# A nanobody against a Deinococcus N-acetyltransferase

Target, an N-acetyltransferase from Deinococcus: MSDITIRNQTELKHYEAVLNGEVVAFAEYRPLEGAVMFAHTEVNESIEGKGIGSALIRQALDETRAAGKWVIPMCPFVVGFIQRHPEYVEAVNPQHRRIFGI

Starting nanobody (VHH), numbered sequentially along the chain: QVQLQESGGGLVQAGGSLRLSCAVSGSDFVVLLMGWYRQAPGKQREFVASINVVGRIDYRDSVKGRFTISRDNAKNTVYLQMNSLKPEDTAVYYCNAEVLFLEPPLPIYDYWGQGTQVTVSS

Modelled complex:
Amino acid sequence: MSDITIRNQTELKHYEAVLNGEVVAFAEYRPLEGAVMFAHTEVNESIEGKGIGSALIRQALDETRAAGKWVIPMCPFVVGFIQRHPEYVEAVNPQHRRIFGI
Amino acid sequence: QVQLQESGGGLVQAGGSLRLSCAVSGSDFVVLLMGWYRQAPGKQREFVASINVVGRIDYRDSVKGRFTISRDNAKNTVYLQMNSLKPEDTAVYYCNAEVLFLEPPLPIYDYWGQGTQVTVSS
């Protein structure tokens, strides 16, 4: 955990997790007015099961919420994260929640 | 604006198969949920199947195992493969889409197709 850096590459429109100088997971997004749409998440198979994908999404959602913006979870990884961590349901516009199954 | 185009209905004998399609056209939106409803004469419209943008699928119990919903996100198209058709499946089938517009306030609206007739004869 201390070896992981999670950062927002705003020019590339993704959050990334870096372990030992290598990008091992990323979450692509599309910024909209008042919202961030998370479109695709990849986690390297070699690091699956270590919580890195969840840490990546947690930071991405925390920062989106702190910026006063809605999360639009257009990928299964982010929807799954919210289902496992129901405190993040409030980051999603209430009118969208039913459709995502959250 | 947003238009839904249904196809694939027709007449088929019991035990047969049909494949319905519904394409959503337009710009500046994403399709969050697509599905099929049906209505037989003198009955209320009933849910058949839906699939959301992240692949969650729901079916009416009476069609499970016989019908399969799928979507092609690149074409904004939903398909309903209907196998082992029975006379009680006879109805007008309506496509439904719930669509998110990407401008504030980021609203979701429903759109419905005109319906396609499915008739299953014995």

All structures and effects described here were predicted by computation, and none was tested by experiment.

## CDR1 and CDR3 around target Met74 and Ile99

The first mutant combined V30Y, L32M and I108H, and was predicted to weaken binding greatly. In CDR1, Tyr30 kept valine's contact with target Met74, reached Met37 and formed a hydrogen bond to target Arg30, while binder Met32 traded Met74 for His96. In CDR3, His108 stayed against target Ile99 but left His96 for Gln95. The new hydrogen bond evidently did not offset whatever the three mutations cost together, and the starting sequence remained the working design.

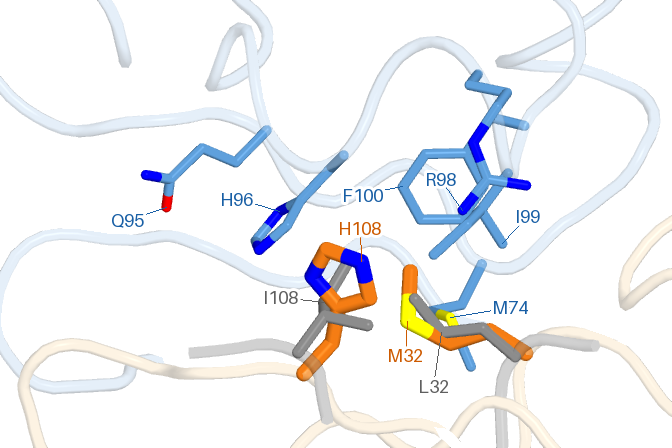
L32M and I108H near target Met74, Gln95, His96 and Ile99, with old side chains in gray, new ones in orange and target residues in blue. Dashes in these pictures mark polar contacts in a single prediction; the text follows the consensus of the predictions, so the two can differ.

L33Q, L102I and P105V together were also predicted to weaken binding severely. Binder Leu102 had rested against target Leu32, whereas binder Leu33 had only grazed target Arg98 and Ile99, and Pro105 had brushed target Asn93. The mutant could not be placed reliably on the target, so the cause remained open.

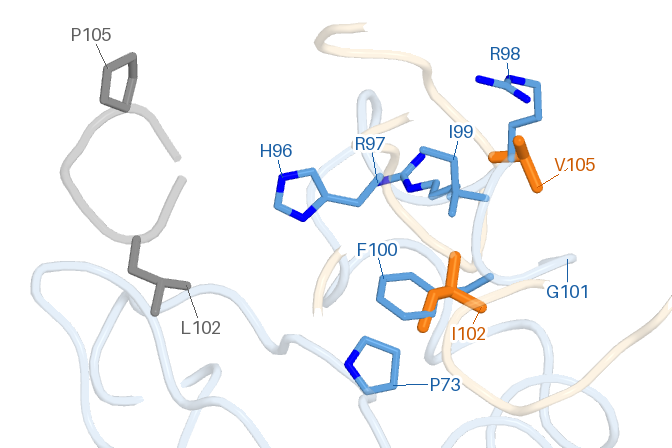
L102I and P105V, laid onto the earlier design's pose, with target Pro73, His96, Arg98 and Ile99.

The CDR1 pair V30I and L32V was predicted to strengthen binding. Ile30 added target Met37 to the existing contact with Met74. The shorter Val32 gave up target Phe100 but held Met74 and Ile99, and neighboring binder Leu33 settled against Ile99. Shifting nonpolar bulk from one position to the other may have improved the fit around the target methionines. Both mutations entered the working design.

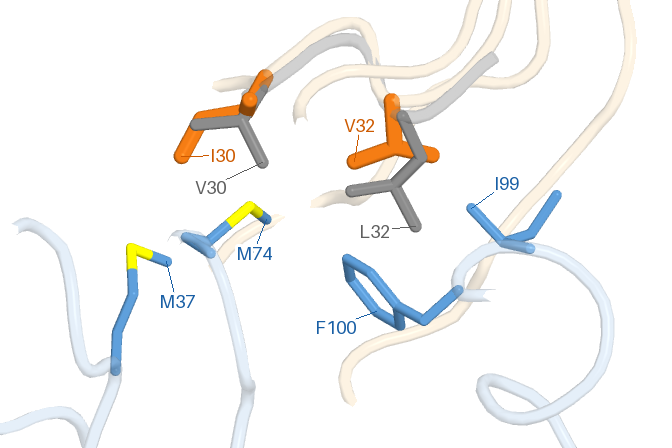
L32V and V30I beside target Met37, Met74, Ile99 and Phe100.

L106A, a single mutation in CDR3, was predicted to weaken binding. The backbone hydrogen bond from this position to target His96 survived, but binder Leu100 lost target Ile72 and binder Ile108 lost target Ile99. Because the losses fell on other residues of the loop, the leucine side chain had probably helped to brace CDR3 in a way that a methyl group could not.

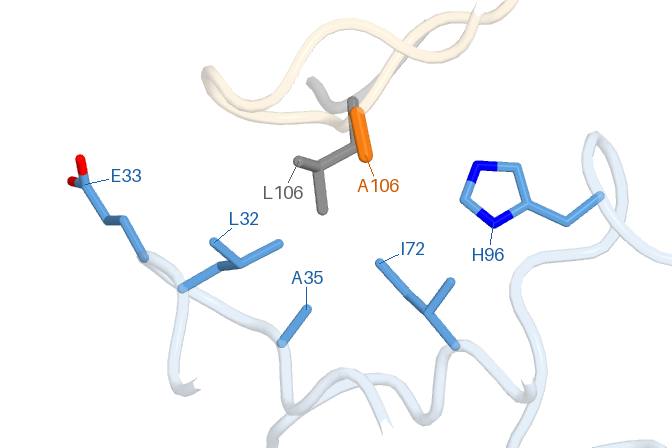
L106A with target Leu32, Glu33, Ile72 and His96.

## CDR2 and its neighbors along target Met74 to Phe100

Weaker binding was predicted for the mutant carrying I30T, L33N and V53I. The polar Thr30 no longer reached target Met37, and Asn33 kept only a faint contact with target Ile99. In CDR2, Ile53 met target Met74 and Phe100 just as valine had, but binder Asn52 lost its hydrogen bond to the Ile99 backbone and binder Val54 left Met74. A new contact between binder Leu102 and target Leu32 apparently fell short of making up for this.

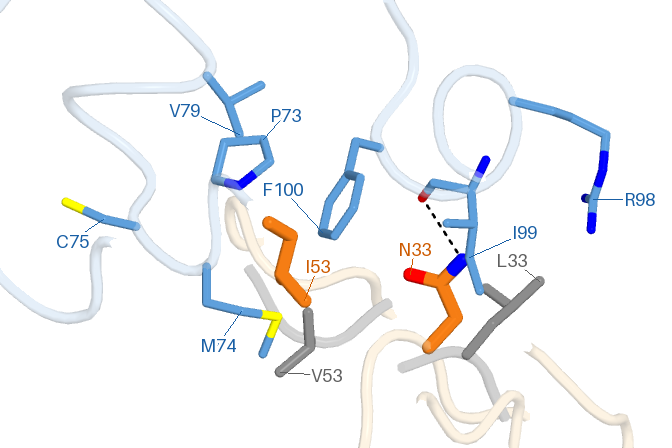
V53I and L33N near target Met74, Val79, Ile99 and Phe100.

With L33I, V53I and L100V, binding was predicted to weaken sharply. Ile33 and Ile53 kept their predecessors' partners, while the shorter Val100 in CDR3 touched target His96 in place of Ile72. Binder Val32 shifted from target Met74 to Phe100, and binder Leu106 gained contact with His96. Again the Asn52 hydrogen bond and the contact of Val54 with Met74 disappeared. Their loss in both mutants containing V53I suggested that the extra carbon displaced CDR2, although that mutation was never made alone.

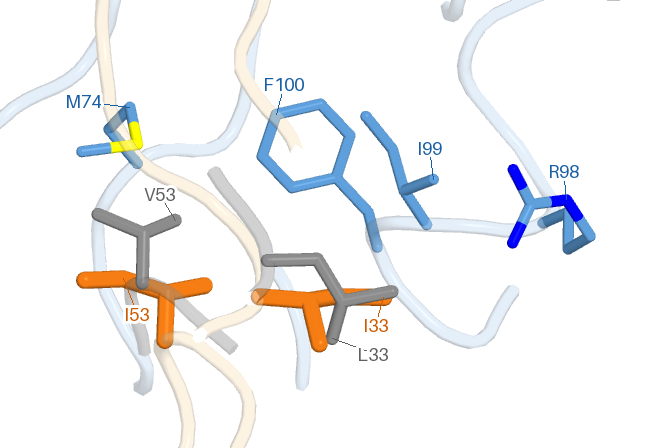
V53I and L33I with target Met74, Arg98, Ile99 and Phe100.

## CDR3 along the target helix bearing His96 and Arg98

The combination of E98L, L106I and I108V was predicted to weaken binding substantially. Binder Glu98 had formed a salt bridge with target Arg98, which an uncharged leucine could not replace. Ile106 kept the backbone hydrogen bond and added contacts with target Ile72 and His96, but Val108 no longer reached His96. Binder Leu33 and Leu100 also came away from target Ile99 and Ile72, respectively.

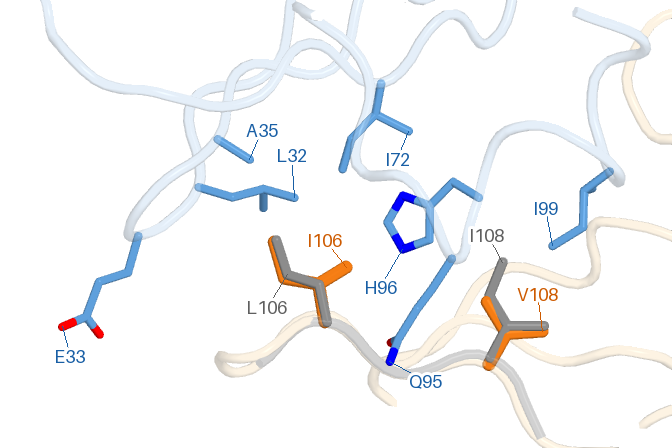
L106I and I108V near target Ile72, Gln95, His96 and Ile99.

Pairing I30L with E98L likewise gave a large predicted weakening. Leu30 touched the same target methionines as isoleucine had, and Leu98 lay against target Ile99 with no salt bridge. Binder Leu33 lost Ile99, and Val54 lost target Met74. The missing charge pair, shared with the previous mutant, was a plausible cause, though a contribution from I30L could not be excluded.

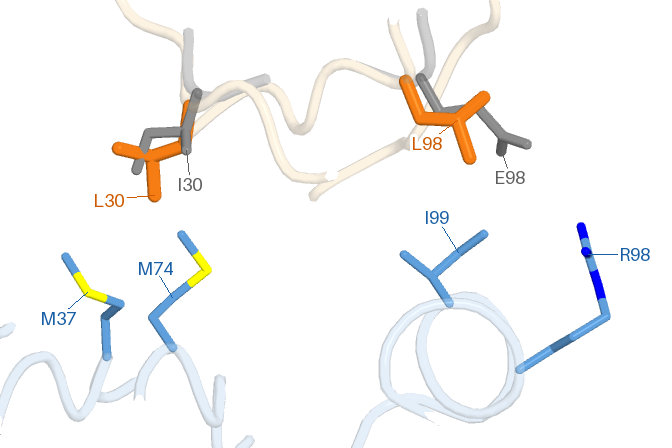
I30L and E98L beside target Met37, Met74, Arg98 and Ile99.

L106H on its own was predicted to strengthen binding. The histidine preserved the backbone hydrogen bond to target His96, formed another to the backbone of target Glu33 and leaned against target Leu32, which binder Leu102 now touched as well. An imidazole ring offers both bulk and hydrogen bonding, so it plausibly filled leucine's place while tying CDR3 to a further part of the target. His106 joined Ile30 and Val32 in the working design.

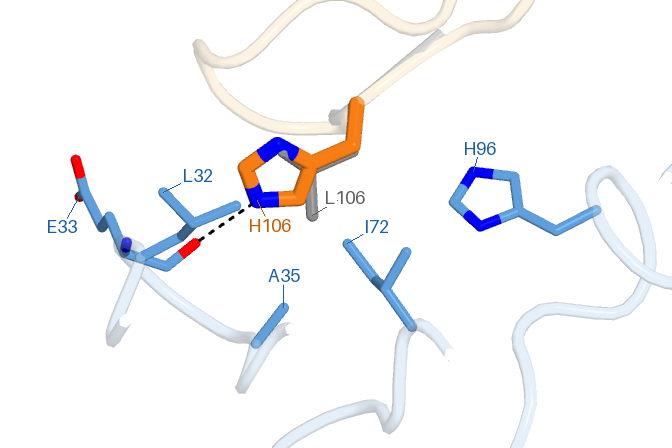
L106H with target Leu32, Glu33, Ile72 and His96.

## The CDR3 loop near target Leu32, Glu33 and His96

Binding was predicted to be far weaker with L33I and L102R. Binder Leu33 had lain against target Ile99 and Leu102 against target Leu32, but the mutant yielded no dependable binding arrangement. Arginine would have put a positive charge on a nonpolar patch near target Arg30, a possible liability that could not be separated from the effect of L33I.

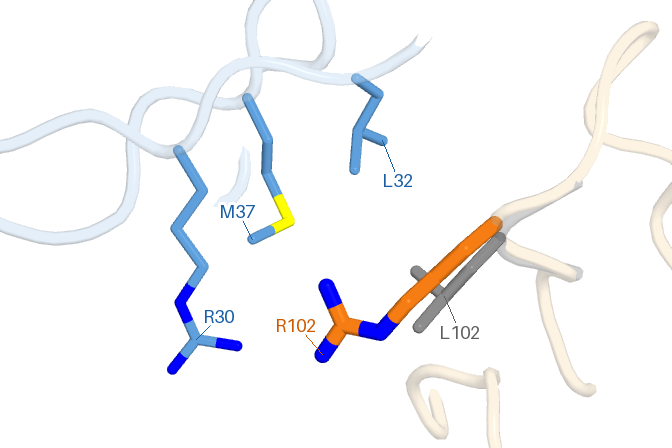
L102R near target Arg30, Leu32 and Met37.

The mutant with L100G and P104R was predicted to weaken binding drastically. It removed the binder leucine that spanned target Ile72 and His96, along with the proline that sat against target Glu33. Its position on the target was uncertain, so there was no evidence that the arginine paired with Glu33. Introducing glycine while removing proline may also have left the loop too flexible.

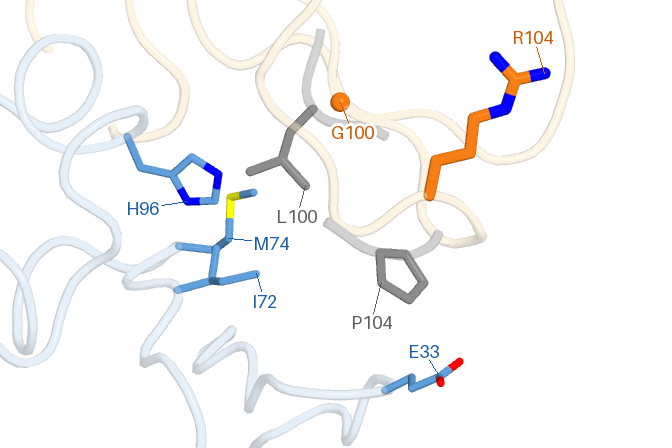
L100G and P104R, laid onto the earlier design's pose, with target Glu33, Ile72, Met74 and His96.

A major weakening was predicted when E98Y, P104I and I108L were combined. Ile104 still touched target Glu33, Leu108 still touched target His96 and Ile99, and binder Val32 gained target Phe100. Tyr98, however, kept only the contact with Ile99 and could not form the salt bridge, and binder Asn52 lost its hydrogen bond. The nonpolar contacts thus largely survived while polar ones were lost, which may account for part of the result.

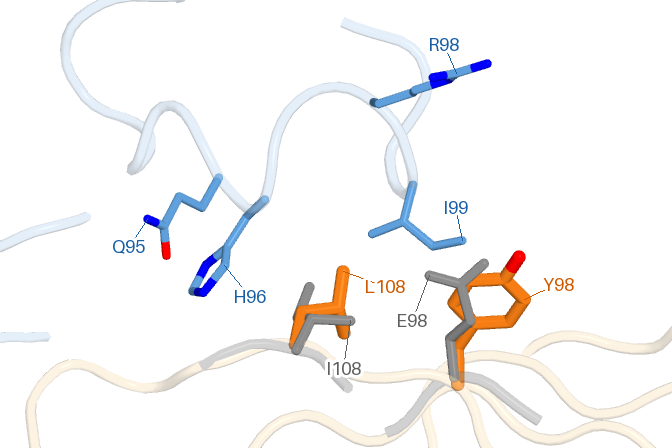
I108L and E98Y beside target Gln95, His96, Arg98 and Ile99.

P104V alone was predicted to weaken binding greatly. Unlike proline, the valine made no lasting contact with target Glu33. Binder Leu100 also lost target His96, and binder His106 lost target Leu32, which binder Pro105 touched instead. Such a spread of changes suggested that the proline ring, by restricting the backbone, helped to set the shape of CDR3.

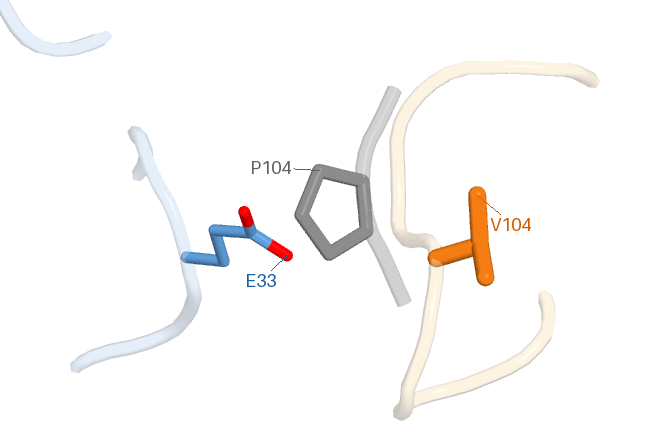
P104V next to target Glu33.

Another single mutation, I108W, was predicted to weaken binding severely. Isoleucine had fitted against target His96 and Ile99, and with tryptophan in its place no trustworthy complex emerged. The indole ring was perhaps too large for the space beside this helix, although no clash could be established.

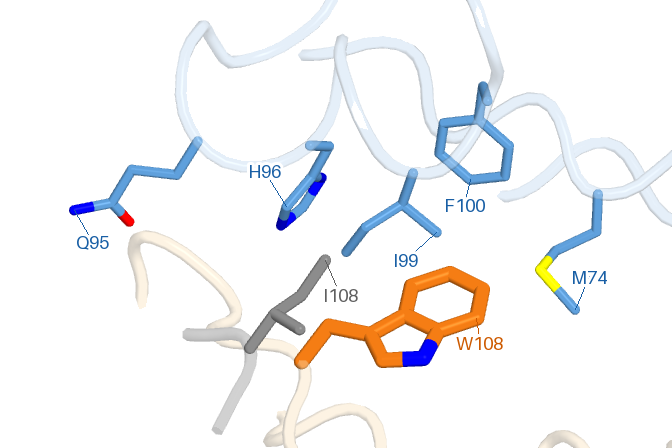
I108W with target Gln95, His96, Ile99 and Phe100.

## The three loops around target Met37, Met74 and Ile99

I30V, N52F and L102F together were predicted to strengthen binding. Phe102 spread across target Arg30, Leu32 and Met37, where leucine had met only Leu32. Phe52 replaced asparagine's hydrogen bond to the backbone of target Ile99 with nonpolar contact on that residue, and the restored Val30 held both Met37 and Met74. Binder Leu100 gained target Phe100, His106 moved from target Leu32 to Gly34, and Val54 lost target Pro76.

The aromatic rings probably covered more nonpolar surface, but no mutant isolated either one. All three mutations were kept, giving a working design with Val30, Val32, Phe52, Phe102 and His106.

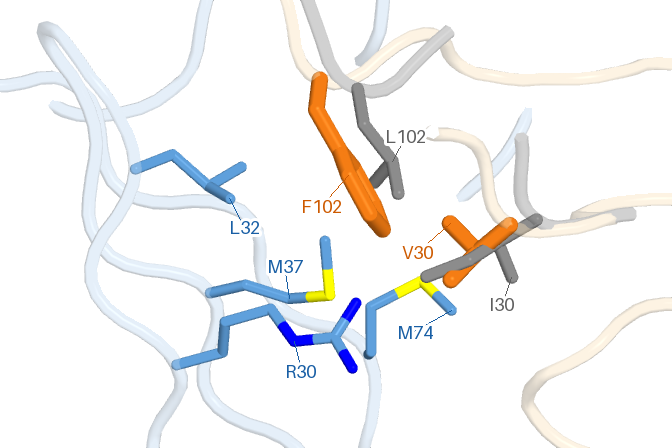
L102F and I30V near target Arg30, Leu32, Met37 and Met74.

The smaller side chains of V54A and E98D were predicted to weaken binding. Ala54 touched target Pro76 in place of Cys75 and Val79. Asp98 kept the negative charge and lay against target Ile99 but made no salt bridge with Arg98, suggesting that glutamate's length mattered too. Binder Val32 gained target Phe100, while His106 lost target Gly34.

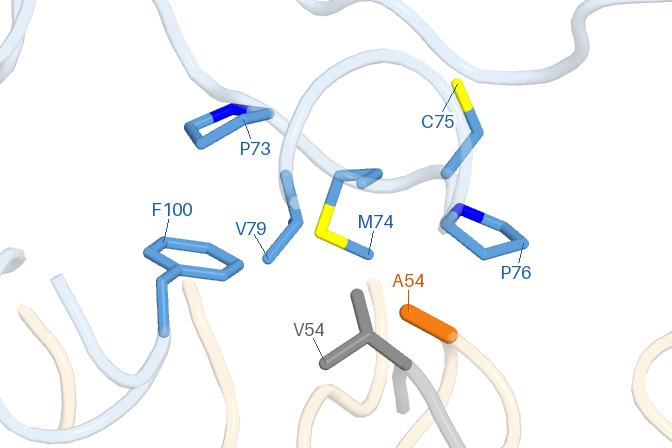
V54A with target Cys75, Pro76, Val79 and Phe100.

For V30A, V32T and V54D, the prediction was much weaker binding. Ala30 scarcely reached target Met37 and Met74, Thr32 exchanged target Ile99 for Phe100, and Asp54 left target Cys75 and Val79 for Pro76. Each mutation replaced a valine with something smaller or more polar, probably a poor match for this hydrophobic surface. Added contacts from binder Phe52 and His106 did not rescue the mutant.

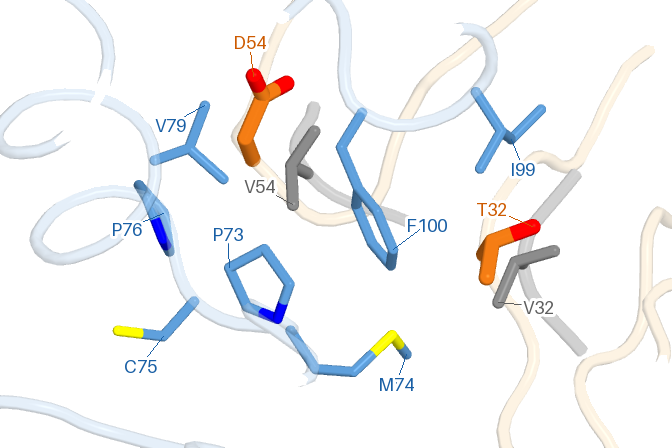
V54D and V32T near target Met74, Cys75, Pro76, Val79 and Ile99.

E98Q with P104V was predicted to weaken binding. Glutamine, close to glutamate in shape but neutral, touched target Ile99 and formed no salt bridge. Binder Leu33 lost Ile99, and smaller shifts occurred at Val32, Val54 and His106. This time Val104 stayed against target Glu33, and the penalty was milder than for P104V alone in the earlier working design, so the cost of removing proline may have depended on its surroundings.

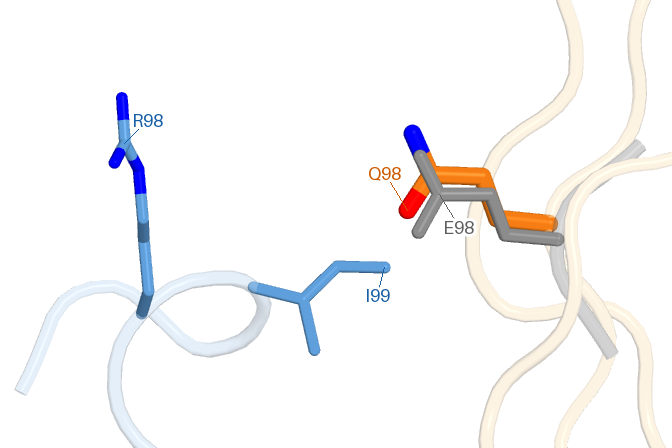
E98Q beside target Arg98 and Ile99.

The aromatic pair V30W and V32F was predicted to weaken binding profoundly. The two valines had shared target Met74, with Val30 also meeting Met37 and Val32 meeting Ile99. The mutant had no well-defined position on the target, possibly because two large rings could not fit where these compact side chains had been.

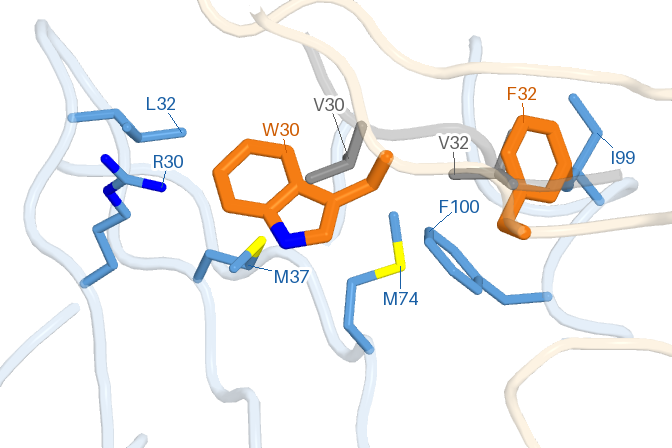
V30W and V32F with target Met37, Met74, Ile99 and Phe100.

## The whole interface

The best design overall carried L32V, N52F, L102F and L106H, with position 30 back at its original valine. It was predicted to bind far more strongly than the starting nanobody, and its interface was modelled with confidence.

Final nanobody: QVQLQESGGGLVQAGGSLRLSCAVSGSDFVVVLMGWYRQAPGKQREFVASIFVVGRIDYRDSVKGRFTISRDNAKNTVYLQMNSLKPEDTAVYYCNAEVLFFEPPHPIYDYWGQGTQVTVSS

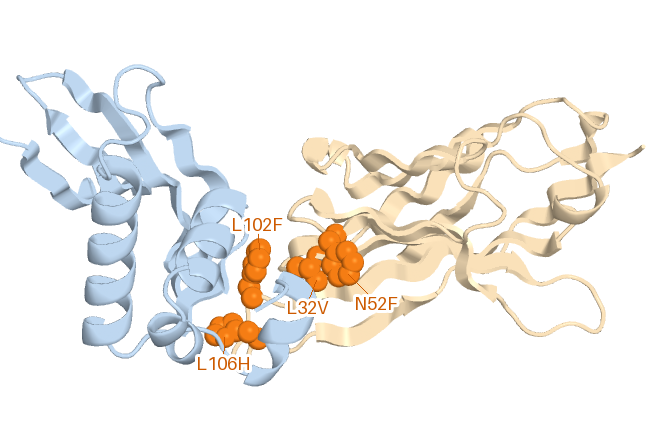
The final complex, with the target in pale blue, the nanobody in pale orange and the side chains that differ from the start as orange spheres.

The predictions favored compact nonpolar side chains on the surface formed by target Met37, Met74, Cys75, Val79 and Ile99: valine or isoleucine at binder position 30, valine at 32, 53 and 54, and leucine at 33. Phenylalanine was favored at 52 against target Ile99 and at 102 across target Arg30, Leu32 and Met37, although the two were only assessed together.

Elsewhere in CDR3, the predictions favored Leu100 against target Ile72, His96 and Phe100, Pro104 against target Glu33, and Ile108 against target His96 and Ile99. The polar anchors were binder His106, hydrogen-bonded to the Glu33 backbone and through its own backbone to His96, and binder Glu98, paired with target Arg98. Every replacement of Glu98 lost that salt bridge and belonged to a mutant with weaker predicted binding, though none was made alone.

The clearest changes to avoid, each modelled singly, were alanine at binder position 106, valine at 104 and tryptophan at 108. Combined mutants also argued against large rings at 30 and 32, polar or charged groups on the hydrophobic surface, and shorter side chains at 54 and 100.